Scientist: How does a nanobody grip a site where oily side chains lie among charges and exposed backbone? The target is a putative bacterial toxin-antitoxin system toxin of the PIN family.

Its sequence is: MKVILDSNVVMAGFLWPGICTRFFDLANSGQIDCFTSSDLIAEIDDVLHREQHAHHVTRTGLSAKQLVAHYRRFAQLIPARKLTEQICRDADDDAVLACALSAQASLIVTGDKDLRVLHPWRDIHILNPSQALRFIEAQATQK

The starting nanobody is: QVQLQESGGGLVQAGGSLRLSCAASGNTDSFYIMGWYRQAPGKEREFVAAILRDGYANYADSVKGRFTISRDNAKNTVYLQMNSLKPEDTAVYYCASGSLEYWGQGTQVTVSS

Predicted structure:
């Protein structure tokens, strides 16, 4: 299954215990194929540098750059074409949709309501982390 | 309620070795990043080592080549093997999650000259 993780899901997977960490485990084991783009990598780096998160990142003993490099070990970087029209209020959210189209992804994992209200979008599921994990697990039992 | 419990501290001669353990319990979800920190008397807490769930490890320059961090993901346990110990390694050693929202109570390591 081809999956896109939004930037806050990636940050939460690194910094906090919980369900977002499981997507890293699934990608590392090959149970999902995780994809990213240059725009999404830049957004992840930006999120990790925000003031409310900077001290959490510093305390890991790793830089935001090192965390991004680790994410790239299991998230395949692809060229993603920009959308021909703005879909979301925030153009940064359109980068998630563009990456999902270019990867031919089945699933976007996000807590962002502006993305989730589009679900389903062009046969792409847009689910929060809890829903996404259940969806992945349900697909695994149907193979 | 996540709980972190350190063990393995003690008194050791300079040049000796110790192995610290940290067991995580409570919340069944794993932490992606676990680490060791230390605080010497009158000093600020400093980073020692971190390990990611995939096994990638990072070390403070002062411990590289002497300390090895490892983890057993099935047991939610993190280890710190400390070799070639020096008096300046004397501190309380804390296990922590990567965000440092969860800490152990610490284990004392004392290295005599």
């Amino acid at each position: 299954m081809k999956v896109i993780l939004d930037s806050n899901v990636v940050m939460a997977g690194f910094l906090w215990p919980g369900i977002c960490t499981r997507f890293f485990d699934l990608a590392n084991s090959g149970q999902i194929d995780c994809f990213t783009s240059s725009d999404l990598i830049a957004e992840i780096d930006d999120v990790l540098h925000r003031e409310q998160h900077a001290h959490h990142v510093t305390r890991t003993g790793l830089s935001a750059k090192q965390l991004v490099a680790h994410y790239r070990r299991f998230a395949q970087l692809i060229p993603a074409r920009k959308l021909t029209e703005q879909i979301c209020r925030d153009a940064d959210d359109d980068a998630v949709l563009a990456c999902a189209l270019s990867a031919q992804a089945s699933l976007i994992v996000t807590g962002d309501k502006d993305l989730r209200v589009l679900h389903p979008w062009r046969d792409i599921h847009i689910l929060n982390p809890s829903q996404a994990l259940r969806f992945i697990e349900a697909q695994a039992t149907q193979k | 309620q996540v709980q972190l419990q350190e063990s393995g501290g003690g008194l050791v001669q300079a040049g000796g070795s110790l192995r610290l353990s940290c067991a995580a319990s409570g919340n069944t979800d794993s932490f992606y990043i676990m680490g060791w920190y230390r605080q010497a008397p009158g000093k600020e807490r400093e980073f020692v080592a971190a390990i990611l769930r995939d096994g990638y490890a990072n070390y403070a320059d002062s411990v590289k080549g002497r300390f090895t961090i490892s983890r057993d993901n099935a047991k939610n346990t993190v280890y710190l093997q400390m070799n070639s110990l020096k008096p300046e390694d004397t501190a309380v050693y804390y296990c922590a999650s990567g965000s440092l929202e969860y800490w152990g109570q610490g284990t004392q390591v004392t290295v005599s000259s």

Colleague: It needs to cover the oily patches while giving polar groups partners. All structures and binding effects here are computed, not measured. Numbering runs sequentially along each chain, and each mutant is compared with the reference, the best design so far.

Scientist: What does Asn58Asp in the binder's CDR2 do to binding?

Colleague: Improvement, predicted to be large. The side chain stays against target Leu62 but trades a hydrogen bond to the Gly61 backbone for one to Gln66. Binder Tyr37 gains bonds to the target backbone at Thr58 and Gly61, which may contribute. This becomes the reference.

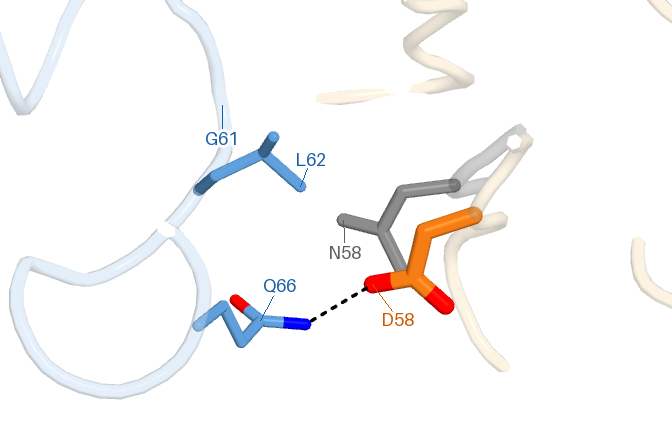
Asn58Asp, with the old side chain gray, the new one orange, and target Gly61, Leu62 and Gln66 blue. These views use one predicted model apiece and draw its polar contacts as dashes; some don't hold up in repeat predictions, and the text doesn't count them.

Scientist: Would Tyr56Phe in CDR2 with Ser99Tyr in CDR3 disrupt binding?

Colleague: Yes, severely, the prediction says. Tyr56 grazed target His70 and Arg73, while Ser99 touched target Trp16 and bonded backbone to backbone with Leu15. No reliable bound structure emerges to show which substitution matters.

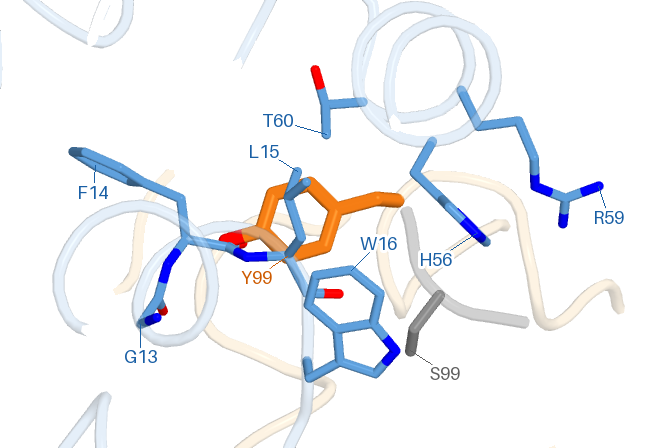
Ser99Tyr, overlaid on the reference pose, near target Leu15 and Trp16.

Scientist: Would Tyr56Phe with Asp58Asn be a gain or a loss?

Colleague: A large predicted loss. Phe56 rests on target His70, and Asn58 switches back from target Gln66 to Gly61. Binder Tyr37 loses its bond to target Thr58, so undoing the earlier network may be the cost.

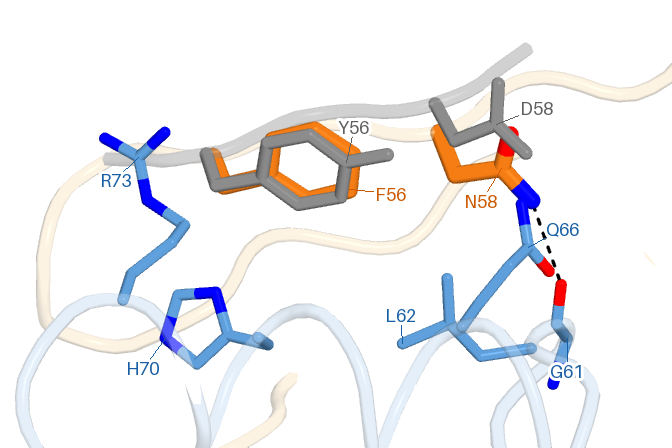
Asp58Asn and Tyr56Phe near target Gly61, Gln66 and His70.

Scientist: Is Ser97Gly with Gly98Asn, both in CDR3, neutral for binding?

Colleague: No, it's predicted to be very detrimental. Their backbone bonds to target Arg59 and His56 disappear, though Asn98 bonds to the target's Phe14 backbone. Moving a flexible glycine may reshape the loop.

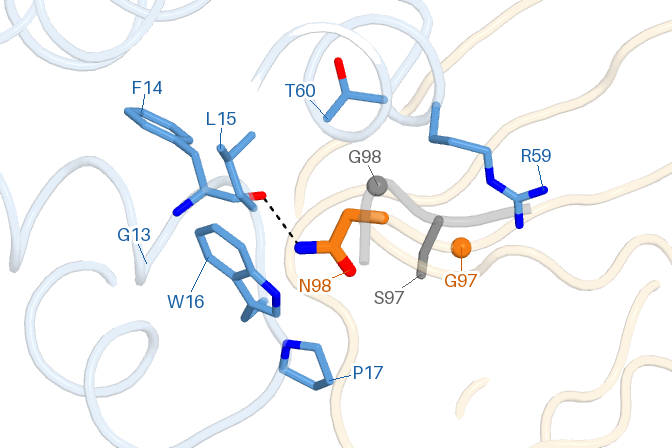
Gly98Asn and Ser97Gly near target Phe14 and Arg59.

Scientist: Sum up Arg53Asp, Tyr56His, Asp58Leu and Ser99Leu together.

Colleague: A steep predicted decline, with no dependable pose. Arg53 formed a salt bridge with target Asp25, which aspartate might repel, and Leu58 cannot replace the hydrogen bond to target Gln66. No substitution can be blamed individually.

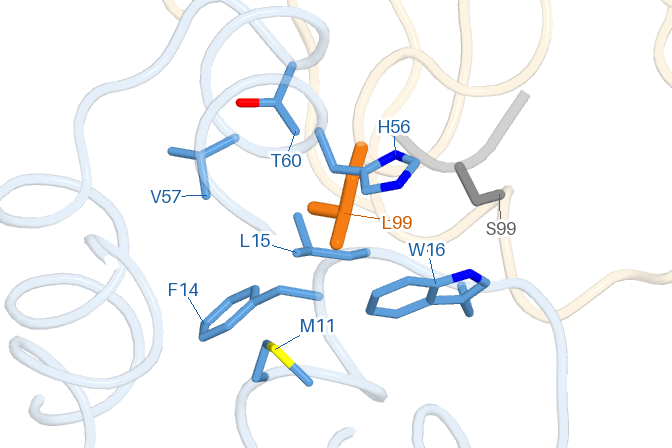
Ser99Leu, overlaid on the reference pose, near target Leu15 and Trp16.

Scientist: Would Ser99Tyr alone disrupt binding?

Colleague: Yes, modelled binding suffers badly, and the nanobody has no convincing placement. In this reference, a bulky ring may not fit where serine meets target Leu15 and Trp16.

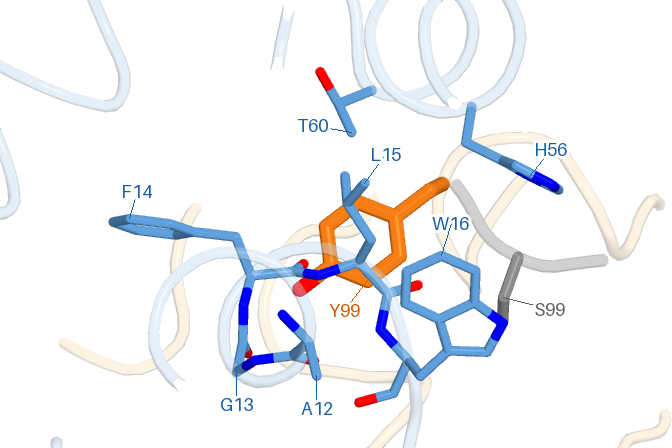
Ser99Tyr alone, overlaid on the reference pose, near target Phe14, Leu15 and Trp16.

Scientist: Would Phe31Thr in CDR1, together with Tyr56Phe, Asp58Asn and Ser99Tyr, be a gain or a loss?

Colleague: A predicted gain, and all four enter the reference. Thr31 gives up phenylalanine's contact with target Pro17, while Tyr99 spreads over target Phe14 through Pro17, Arg59 and Thr60. Phe56 covers target Leu62 and His70, and Asn58 bonds to both Gly61 and Gln66 there. Binder Asp29 gains a salt bridge to target Arg22. Perhaps removing one ring makes room for another, though no mutant isolates Phe31Thr.

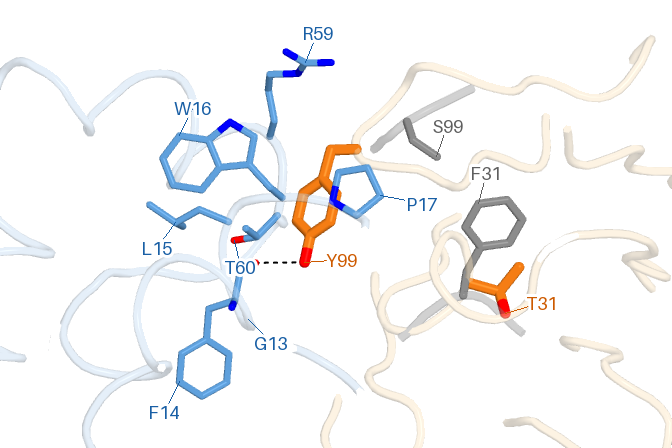
Ser99Tyr and Phe31Thr near target Phe14 and Pro17, with the old binder overlaid on the new pose.

Scientist: Is Phe56Leu with Tyr99Pro a neutral change?

Colleague: No, it's computed to be detrimental. Leu56 keeps target His70 but loses Leu62, and Pro99 reaches only target Leu15 and Trp16, without tyrosine's hydrogen bonds. Reduced coverage is a plausible cause.

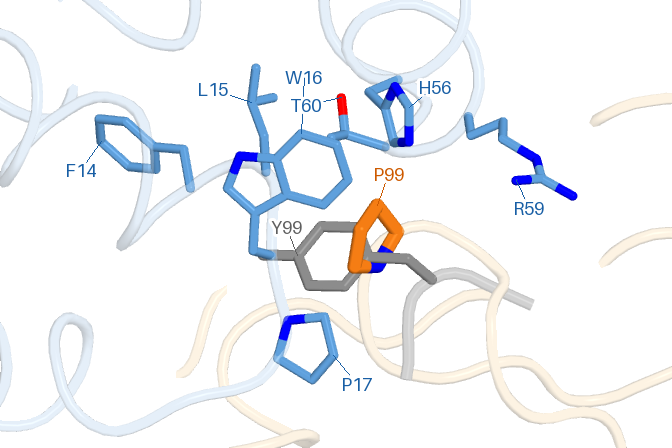
Tyr99Pro near target Leu15, Trp16 and Pro17.

Scientist: Give me a verdict on Asp54Phe in CDR2 with Glu101Pro in CDR3.

Colleague: Improvement, as modelled, and both are carried forward. Asp54 touched target Asn28 and bonded to His70; Phe54 lies against target Asp25 and Asn28, while binder Tyr32 gains bonds to target Asn28 and His70. Position 101 only skims the target either way. Removing a negative charge near Asp25 may help, but the substitutions aren't separated.

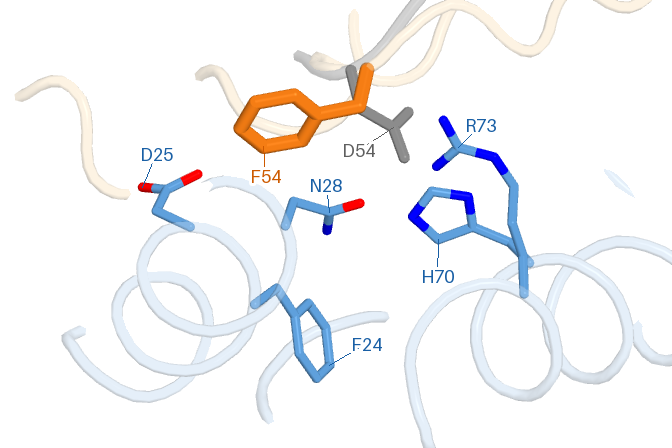
Asp54Phe near target Asp25, Asn28 and His70.

Scientist: Would Ile33Tyr in CDR1 disrupt binding?

Colleague: Yes, severe disruption is expected, with no trustworthy pose. Isoleucine nestles against target Thr60 and Leu62, where a long ring probably lacks room.

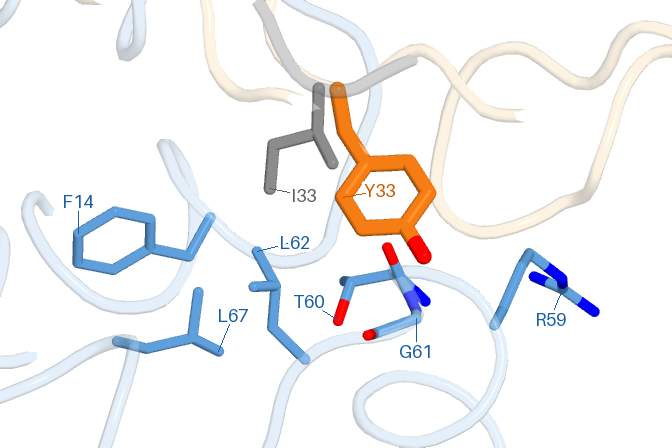
Ile33Tyr, overlaid on the reference pose, near target Thr60 and Leu62.

Scientist: Is Asn58His with Leu100Asp a gain or a loss?

Colleague: A heavy predicted loss, leaving the placement uncertain. Asn58 bonded to target Gly61 and Gln66, and Leu100 in CDR3 touched target Pro17. Histidine may miss that geometry, or aspartate may suit the nonpolar contact poorly.

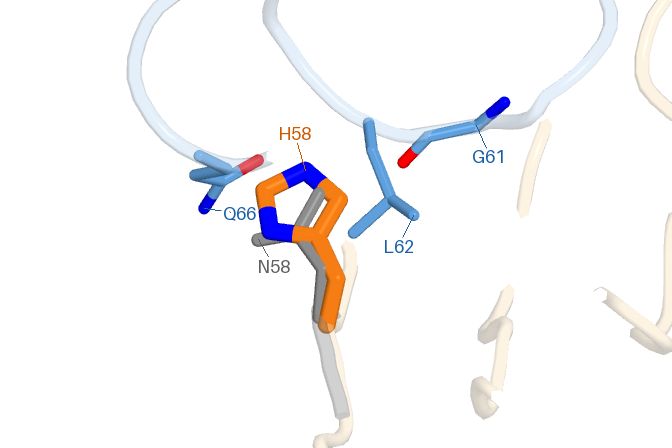
Asn58His, overlaid on the reference pose, near target Gly61 and Gln66.

Scientist: Is Tyr99Arg neutral as far as binding goes?

Colleague: No, it's predicted to be highly detrimental, without a credible complex. In the reference, tyrosine bonds to the target's Gly13 backbone and covers Phe14 through Pro17 and Thr21. A flexible, charged side chain seems a poor match for that largely hydrophobic patch.

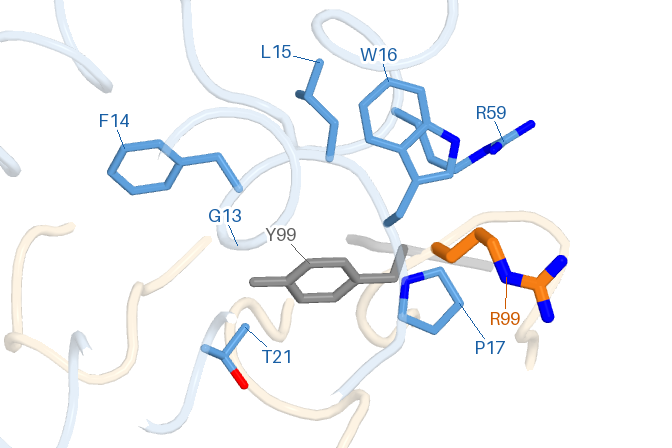
Tyr99Arg, overlaid on the reference pose, near target Gly13, Trp16 and Pro17.

Scientist: Briefly, what follows from Tyr32Ile, Leu52Phe, Phe54Met and Gly98Asn?

Colleague: A sharp computed decline, with no settled pose. Isoleucine cannot make Tyr32's bonds to target Asn28 and His70, and Phe52 might crowd target Leu62 and His70, where leucine sat. With four substitutions, the cause stays open.

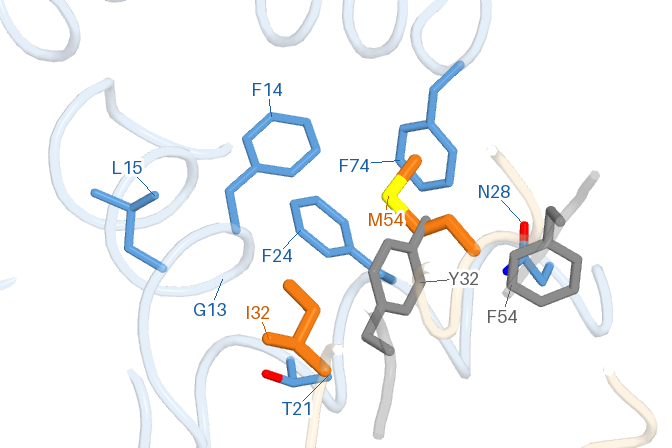
Tyr32Ile and Phe54Met near target Thr21, Phe24 and Asn28.

Scientist: Would Asp29Thr with Tyr32Phe, both in CDR1, disrupt binding?

Colleague: Yes, greatly, in the prediction, and no clear pose remains. The pair removes the charge that met target Arg22 and the hydroxyl available to target Asn28 and His70. Either could matter.

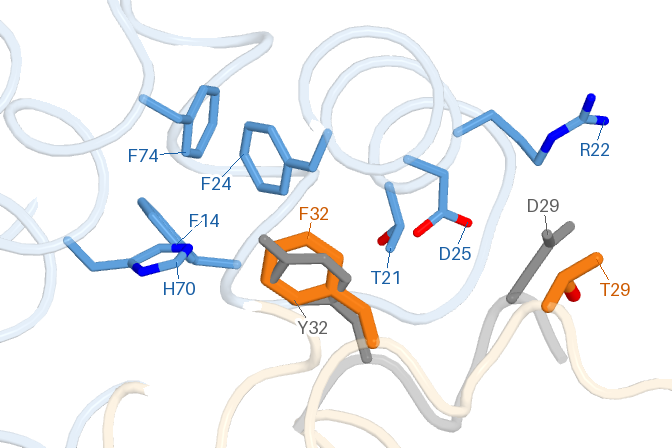
Tyr32Phe and Asp29Thr near target Arg22, Phe24 and His70.

Scientist: Would Asp29Asn, Ile33Thr, Leu52Asn and Tyr99Gly bring a gain or a loss?

Colleague: A large expected loss, with the complex unresolved. Presumably it costs too much to give up the salt bridge to target Arg22 along with nonpolar cover for target Leu62 and Phe14 through Pro17.

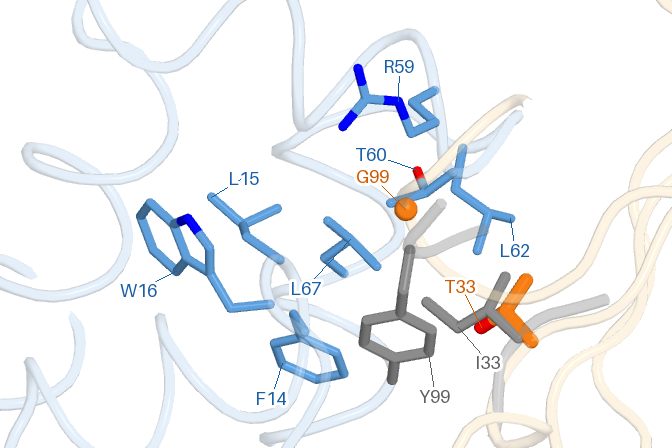
Tyr99Gly and Ile33Thr, overlaid on the reference pose, near target Phe14, Thr60 and Leu62.

Scientist: Is Asn58Glu a neutral substitution?

Colleague: No, it's modelled as strongly detrimental, with no reliable placement. Asparagine bridged target Gly61 and Gln66. Since aspartate helped in an earlier background, glutamate's extra length is a likelier problem than charge alone.

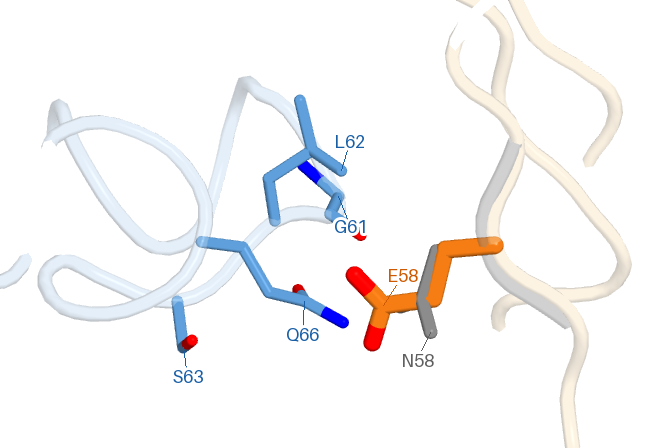
Asn58Glu, overlaid on the reference pose, near target Gly61 and Gln66.

Scientist: What word describes Phe54Asp, Tyr99Gly, Leu100Gly and Pro101Ile together?

Colleague: Decline, by the prediction. Asp54 leaves target Asp25 and Asn28 for His70 and a salt bridge with Arg73. The glycines surrender CDR3 packing, but Ile101 reaches target Trp16, Pro17 and Arg59, perhaps compensating in part.

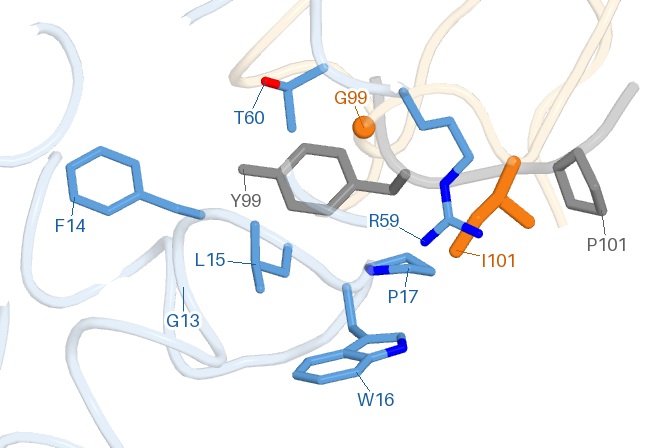
Tyr99Gly and Pro101Ile near target Trp16, Pro17 and Arg59.

Scientist: Would Ile33Trp disrupt binding?

Colleague: Yes, predicted binding is far poorer, with no convincing pose. As with tyrosine, the ring probably overfills isoleucine's space beside target Thr60 and Leu62.

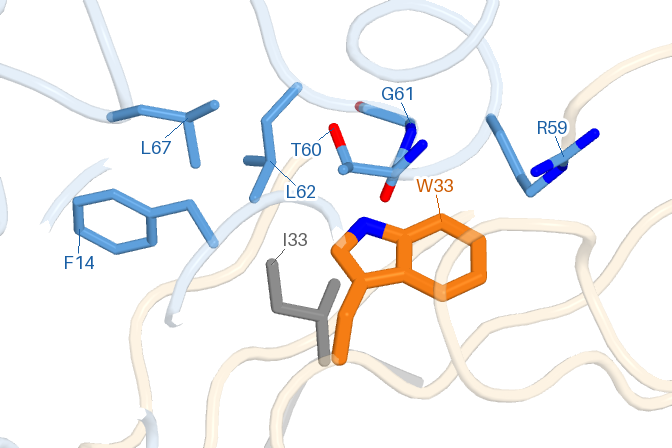
Ile33Trp, overlaid on the reference pose, near target Thr60 and Leu62.

Scientist: Which design comes out best?

Colleague: The one carrying Phe31Thr, Asp54Phe, Tyr56Phe, Ser99Tyr and Glu101Pro, with position 58 back at asparagine. It is predicted to bind far better than the start, with a confidently modelled interface.

Its sequence is: QVQLQESGGGLVQAGGSLRLSCAASGNTDSTYIMGWYRQAPGKEREFVAAILRFGFANYADSVKGRFTISRDNAKNTVYLQMNSLKPEDTAVYYCASGYLPYWGQGTQVTVSS

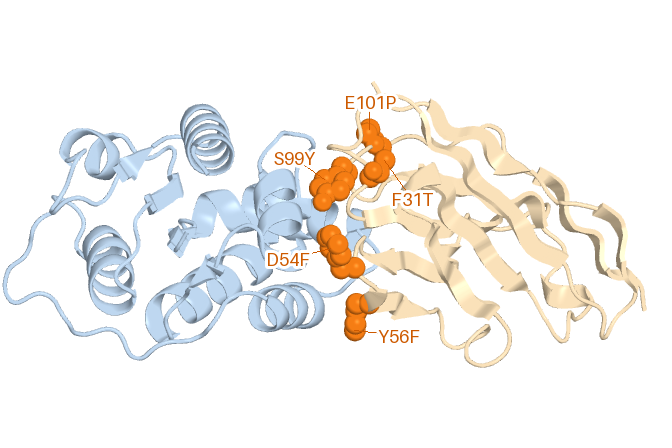
The final complex, with the target pale blue, the binder pale orange and side chains that differ from the start as orange spheres.

Scientist: So what does this target want from a binder?

Colleague: The predictions favor nonpolar cover with closely fitted polar contacts. Binder Tyr99 covers target Phe14 through Pro17, though it succeeds only alongside other substitutions, including the smaller Thr31. Aliphatic Ile33 and Leu52 join aromatic Phe56 around target Leu62, and binder Phe54 lies over target Asp25 and Asn28.

For polar partners, they favor binder Tyr32 facing target Asn28 and His70, a short hydrogen-bonding side chain at 58 facing target Gln66, and framework Tyr37 meeting the target's backbone. Binder Asp29 and Arg53 complement target Arg22 and Asp25. The predictions disfavor large rings at 33, glutamate at 58, arginine at 99, and combinations that strip away these salt bridges and hydrogen bonds.